How does a nanobody hold a surface that is both oily and charged? This site, on an IS110-like transposase N-terminal domain-containing protein, sets methionine, leucine and phenylalanine among lysines and acidic residues. A binder has to cover the first group without stranding the second away from water.

Target: MKYVGIDVHKKMCQAAVLDEDGELLDQIRFLNEKEEIKDFAMKLLTFRDDVKAVVESTGNLWIQIHDILEKFGFEVSLSNPGKTRLIAEAKNKTDKVDAKILARLLRADMLFTCYVPGEEIRNRREFLRHRLNLVKMRTMVKNRIHSLLDKYTLRSPHNSWTKKWVA

Starting nanobody: QVQLQESGGGLVQAGGSLRLSCAASGRIIRRYVMGWYRQAPGKERELVATITIDDEELYADSVRGRFTIARDNAKNTVYLQMNSLNPEDTAVYYCNAQRAASRSGDNRNYWGQGTQVTVSS

Structure prediction before any mutation:
């Protein structure tokens, strides 16, 4: 079993790999870009052992690396940064959480992790959200057209536009 | 549990070709990341090629353009076509199967016994 902690930032990622005894095997820095993440995944495959990985990031910066690593057969958990910092302060007497701390906490089974639905489910949810936003935009446009038509109907009752024109 | 058996190794002249096969049993490999690794005498085992669960093919720089990995889910088999072989390709070649672990985050790795490839000058 290898334990991997990954600290994800906008431009850069830093990873730390521990063995089963908690010894640091490697520290790897790479760009937060598709090809660099694939090279990192290839390197993880060279350990020839089962891998547990955890990512910490802000916002949605974790999505690309999580999805790429999942395609390589790695399961990647997402840590809660606030709760992880509290644990790190209590156990390691530091408020700094880096890739090494993440890997150590992962190995010790001390992390609060979030559920991450698979890429297919997330893509389906995103399609639904986008569709709902488009429906909302369509309604706003319809209401503006109806407002203009009402203005013309009041000024020229013989020139009316039917509402089916906006459907 | 997955069991892997490599075949197709042997002696070949430099510039020649070989096709390795990795037959899987016990489980269907469709959801596995399949890989080929090699170990030359006195060297560490290295990754040669991998095929992801989405069938994306990735190669080590030393073999890109010469080797091709392929998956046949109907035969539960993975292949490595090796062309333009040179003596530096001499090694034991191992098949690997890896699947994402359950919700507990454990990954599973399975290895074949290996097949010898020897490229003569």
């Amino acid at each position: 079993m290898k334990y991997v902690g990954i600290d994800v930032h906008k431009k850069m990622c830093q990873a730390a790999v521990l063995d089963e005894d908690g010894e640091l095997l490697d520290q790897i820095r790479f760009l937060n870009e598709k090809e660099e993440i694939k090279d990192f995944a290839m390197k993880l495959l060279t350990f020839r052992d089962d891998v547990k990985a955890v990512v910490e990031s802000t916002g949605n910066l974790w999505i690309q690396i999580h999805d790429i690593l999942e395609k390589f057969g790695f399961e990647v958990s997402l840590s809660n940064p606030g709760k992880t910092r509290l644990i790190a302060e209590a156990k390691n007497k530091t408020d700094k959480v880096d890739a090494k701390i993440l890997a150590r906490l992962l190995r010790a089974d001390m992390l609060f992790t979030c559920y991450v639905p698979g890429e297919e489910i997330r893509n389906r949810r995103e399609f639904l959200r986008h569709r709902l936003n488009l429906v909302k935009m369509r309604t706003m446009v319809k209401n503006r057209i109806h407002s203009l038509l009402d203005k013309y109907t009041l000024r020229s009752p013989h020139n009316s536009w039917t509402k089916k024109w906006v459907a | 549990q997955v069991q892997l058996q490599e075949s197709g190794g042997g002696l070949v002249q430099a510039g020649g070709s070989l096709r390795l096969s990795c037959a899987a049993s016990g489980r269907i490999i469709r959801r596995y990341v399949m890989g080929w690794y090699r170990q030359a005498p006195g060297k560490e085992r290295e990754l040669v090629a991998t095929i992801t669960i989405d069938d994306e093919e990735l190669y080590a720089d030393s073999v890109r353009g010469r080797f091709t990995i392929a998956r046949d889910n109907a035969k539960n088999t993975v292949y490595l076509q090796m062309n333009s072989l040179n003596p530096e390709d001499t090694a034991v070649y191992y098949c690997n199967a890896q699947r994402a672990a359950s919700r507990s985050g454990d990954n599973r790795n399975y290895w074949g016994q290996g097949t010898q490839v020897t490229v003569s000058s």

All structures and binding outcomes here are computed, not measured. Numbering runs sequentially along each chain, not by an antibody scheme. Each design mutates the best so far, called the template.

## Position 58

Problem: Is the effect of L58F, in CDR2, on affinity positive, negative or null?

Solution: Positive, the prediction says. Leucine rests on target M42 and F72. Phenylalanine keeps both and reaches target K38, while binder Y37 and T50 gain contacts with target R48 and M42, respectively. The broader ring probably covers this oily patch better. This becomes the template.

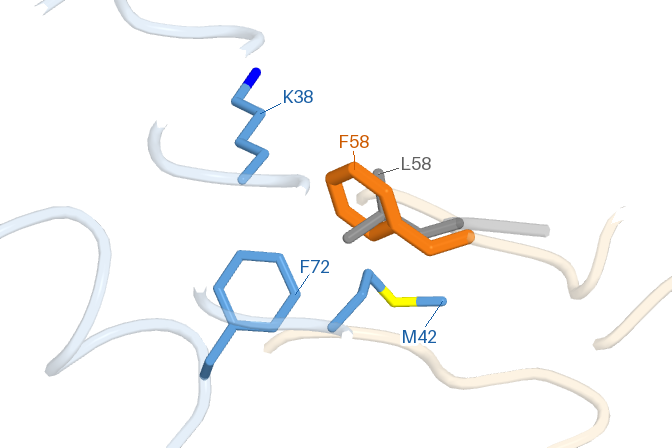
L58F beside target K38, M42 and F72, with the old side chain gray, the new one orange and target residues blue. These views use one predicted model apiece and draw its polar contacts as dashes; the text counts only contacts that most of the models share.

## Positions 50, 59 and 101

Problem: Would I regret ordering T50D and Y59W in CDR2, plus A101S in CDR3?

Solution: Probably; predicted binding is far worse, and the model cannot place the binder reliably. In the template, T50 touches target M42 and L45, Y59 only grazes M42, and A101 has no steady partner. Burying aspartate's charge could be costly, though three simultaneous mutations obscure the cause.

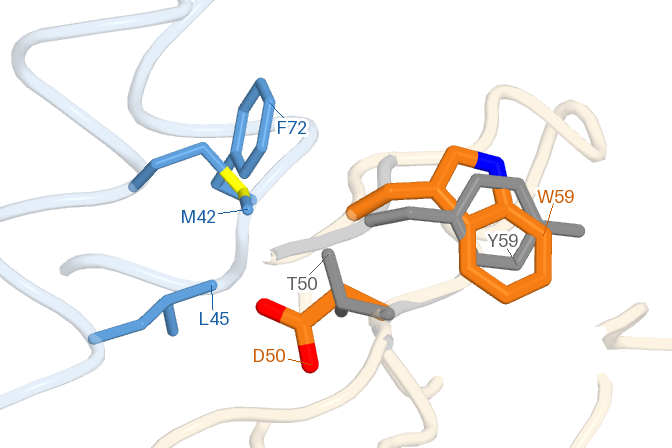
Y59W and T50D laid onto the earlier design's pose, near target M42, L45 and F72.

## Position 50

Problem: Would T50N alone tighten or loosen the grip?

Solution: Loosen it greatly, by prediction, leaving no dependable pose. Even an uncharged replacement fares badly. Asparagine and aspartate both lack threonine's methyl group, which likely suits target M42 and L45.

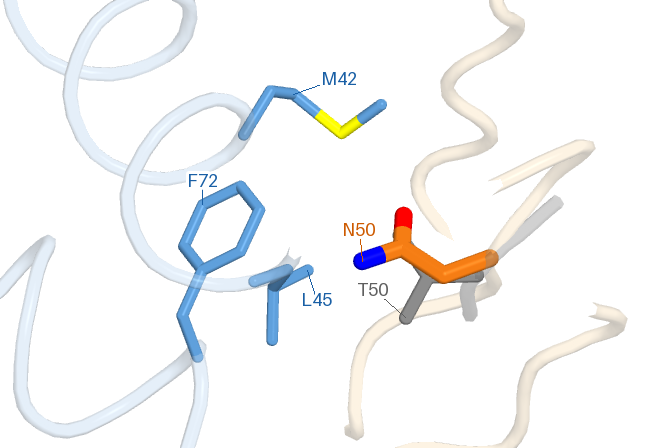
T50N with target M42, L45 and F72.

## Positions 31, 52 and 54

Problem: What do R31T in CDR1, and T52L and D54P in CDR2, do to affinity?

Solution: They lower predicted affinity, and the pose becomes uncertain. In the template, R31 and D54 form salt bridges with target E120 and K71, while T52 leans on target F72. Losing both charges may hurt, as may leucine's bulk or proline's rigidity.

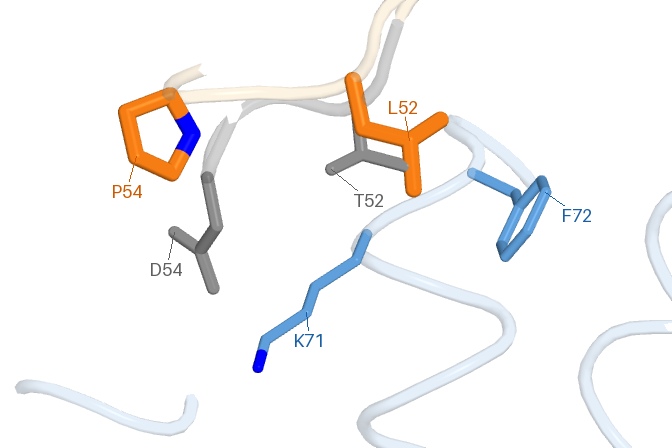
T52L and D54P near target K71 and F72.

## Positions 31, 33 and 98

Problem: Would I regret R31K and V33T in CDR1, with Q98P in CDR3?

Solution: Probably; modelled binding worsens and the pose shifts. K31 drops the bridge to target E120. T33 still touches target F72 and adds a hydrogen bond to the K71 backbone. Proline cannot donate glutamine's hydrogen bonds to the target's F72 and G73 backbone, and merely brushes F72. Framework contacts with target R48 also disappear. Any of these losses could contribute.

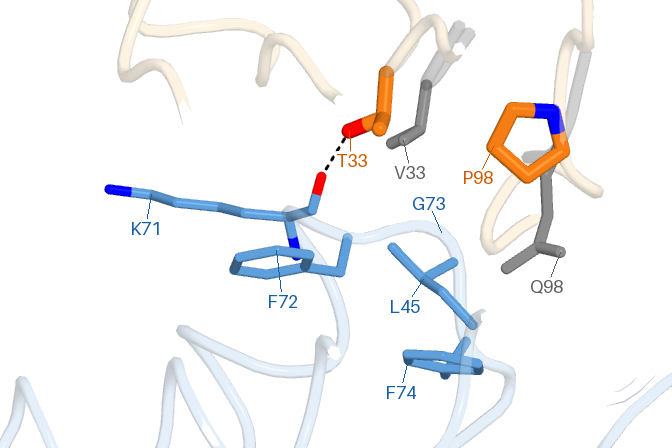
V33T and Q98P with target L45, K71, F72, G73 and F74.

## Positions 33, 53 and 58

Problem: Do V33F, I53L and F58I tighten or loosen the grip?

Solution: They loosen it sharply in the prediction, with no trustworthy pose. Binder V33 and F58 both touch target F72, and I53, in CDR2, lies against target K71. Everything stays hydrophobic, so shape is the likely trouble: perhaps crowding at 33, or the missing ring at 58.

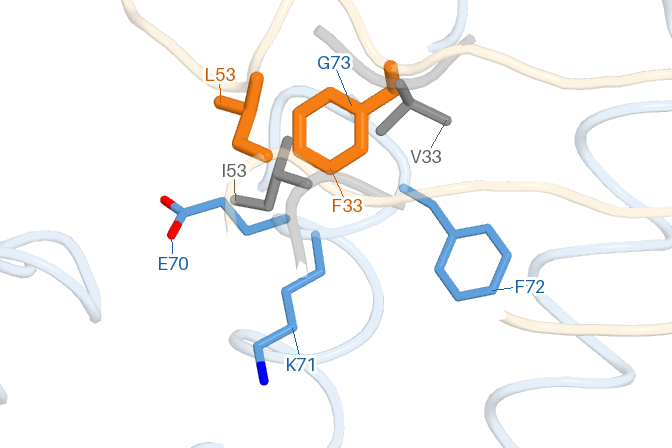
V33F and I53L near target E70, K71, F72 and G73.

## Positions 53 and 58

Problem: Is the effect of I53L with F58D positive, negative or null?

Solution: Negative, as computed, and the binder's placement is unclear. Aspartate might pair with target K38, but cannot cover M42 and F72 as a ring does. I53L's share of the loss is unknown.

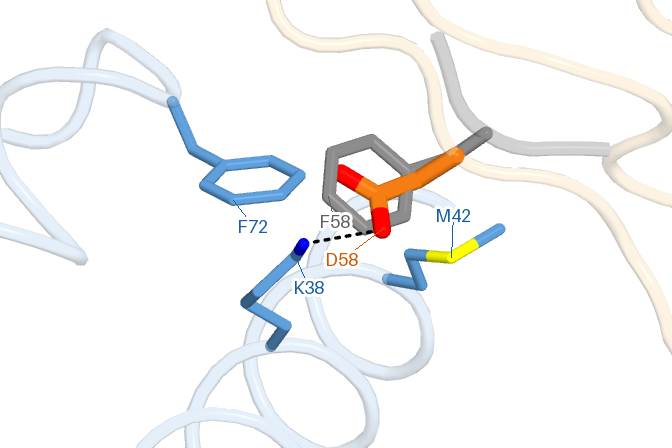
F58D with target K38, M42 and F72.

## Positions 52 and 54

Problem: Would I regret ordering T52S and D54Y?

Solution: Probably; expected binding falls steeply, and no convincing pose emerges. Serine removes a methyl group near target F72, and tyrosine removes the charge paired with target K71. Either could matter.

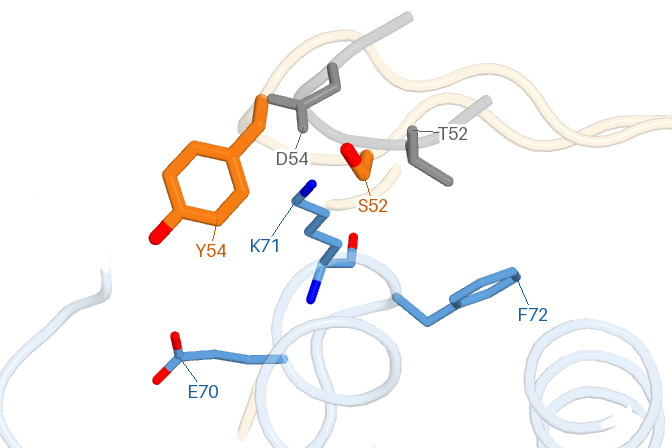
D54Y and T52S near target E70, K71 and F72.

## Positions 99 and 101

Problem: Would R99I and A101Y, in CDR3, tighten or loosen the grip?

Solution: Tighten it, the model predicts. Residue 99 only skims target G73, before and after. Unlike alanine, Y101 lies against target E70 and E75 and hydrogen-bonds to E70. Binder I53 gains a backbone hydrogen bond with target K71, while R31 loses its salt bridge and A100 its contact with target E70. Tyrosine is the plausible contributor, though untested alone. Both mutations join the template.

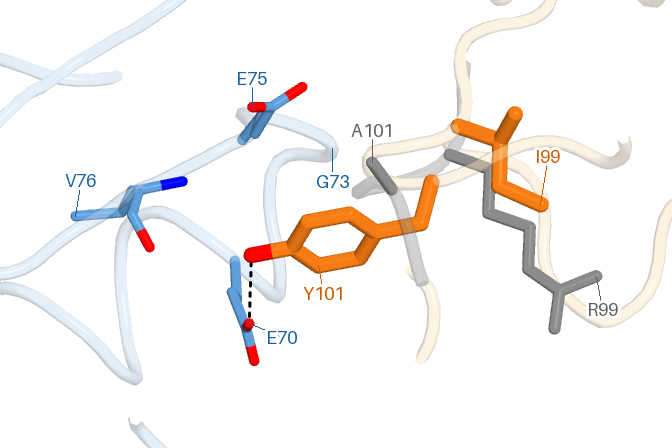
A101Y and R99I with target E70, G73, E75 and V76.

## Position 54

Problem: How does D54W affect affinity?

Solution: Predicted affinity drops sharply, and the pose is unresolved. A bulky neutral ring replaces the salt bridge to target K71. This single mutation suggests that aspartate's charge, compactness or both matter.

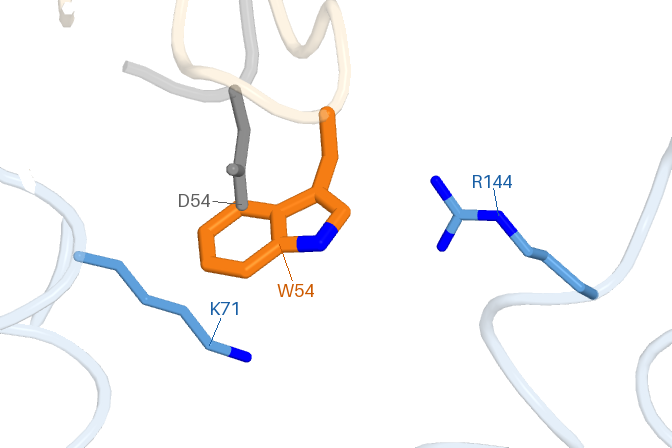
D54W with target K71 and R144.

## Positions 54 and 100

Problem: Is D54E with A100T, in CDR3, an order I'd regret?

Solution: Probably; computed binding is much worse, without a reliable pose. Glutamate keeps the charge but may overreach target K71. A100 sits against target G73 and F74, sharing a backbone hydrogen bond with G73, so branched threonine may crowd it. The two effects cannot be separated.

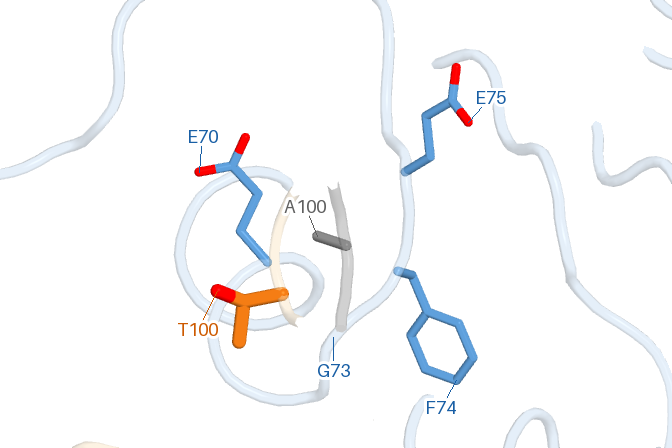
A100T near target E70, G73, F74 and E75.

## Positions 33, 98 and 109

Problem: Do V33A, Q98R and N109P tighten or loosen the grip?

Solution: They tighten it greatly, by prediction. A33 still touches target F72, and binder T50 now does too. R98 trades glutamine's hydrogen bonds for one to the target's D49 backbone, stretching across L45, G73 and F74. In CDR3, P109 rests on target D49 and D50, where asparagine only grazed D50. At target E75, a hydrogen bond from binder N107 replaces R108's salt bridge. Broader coverage may explain the gain, and all three mutations enter the template.

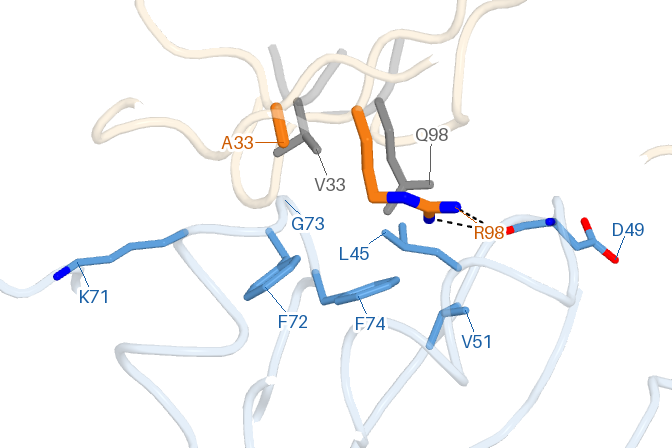
Q98R and V33A with target L45, D49, V51, K71, F72, G73 and F74.

## Position 109

Problem: Is the effect of P109A positive, negative or null?

Solution: Roughly null, as modelled. Alanine exchanges proline's packing for a backbone hydrogen bond to target D50, and binder E56 stops packing against target K38. The ring seems dispensable, but the template keeps it.

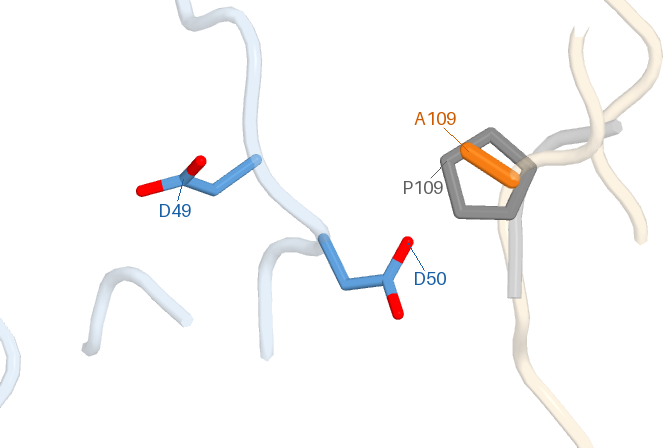
P109A beside target D49 and D50.

## Position 53

Problem: Would I regret ordering I53T?

Solution: Not really; predicted binding is about the same. Threonine, branched like isoleucine, preserves both the packing and the backbone hydrogen bond with target K71. The template keeps I53.

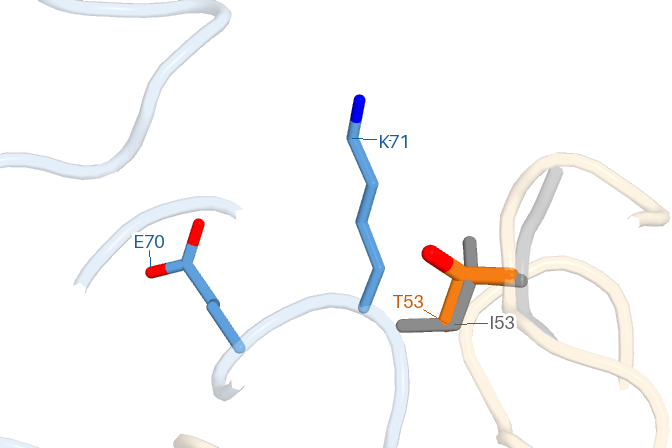
I53T beside target E70 and K71.

## Position 33

Problem: Would A33M tighten or loosen the grip?

Solution: Loosen it substantially, the prediction says. Methionine reaches target L45 as well as F72, and binder A100 and Y101 gain contacts around target E70 and K71. But binder T50 loses target F72, and I53 loses its hold on K71. The longer side chain probably disturbs CDR2's fit, so A33 stays.

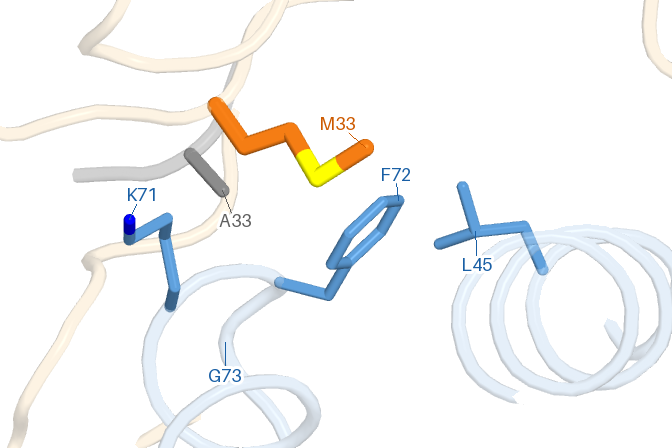
A33M with target L45, K71, F72 and G73.

## What this target wants

The best design carries V33A, L58F, Q98R, R99I, A101Y and N109P. It has a confidently modelled interface and far better predicted binding than the start.

Final nanobody: QVQLQESGGGLVQAGGSLRLSCAASGRIIRRYAMGWYRQAPGKERELVATITIDDEEFYADSVRGRFTIARDNAKNTVYLQMNSLNPEDTAVYYCNARIAYSRSGDNRPYWGQGTQVTVSS

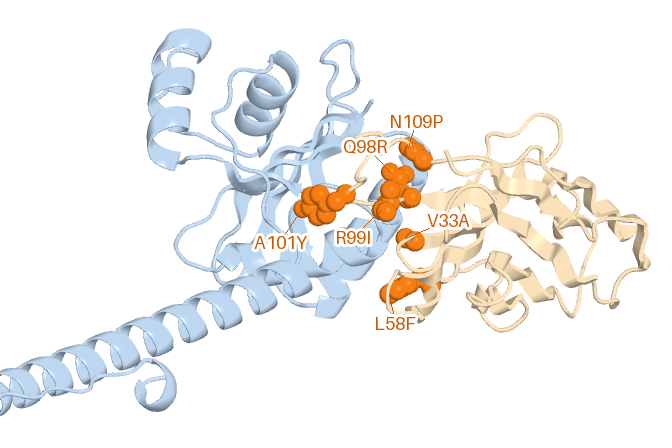
The final complex, target pale blue and binder pale orange, with side chains changed from the start as orange spheres.

The predictions favor covering the target's M42, L45 and F72 with an aromatic ring at binder position 58, threonine at 50 and 52, and a small residue at 33, supported by framework Y37 and L47. Around that core, binder D54 and E56 pair with target K71 and K38. In CDR3, they favor long R98, compact A100 and Y101's ring and hydroxyl, although these were only varied in combinations.

Position 53 tolerates threonine and 109 tolerates alanine. The predictions argue against asparagine or aspartate at 50, bulk at 33, and replacing D54 or F58, and they warn that extra contacts need not help if they cost CDR2 its fit.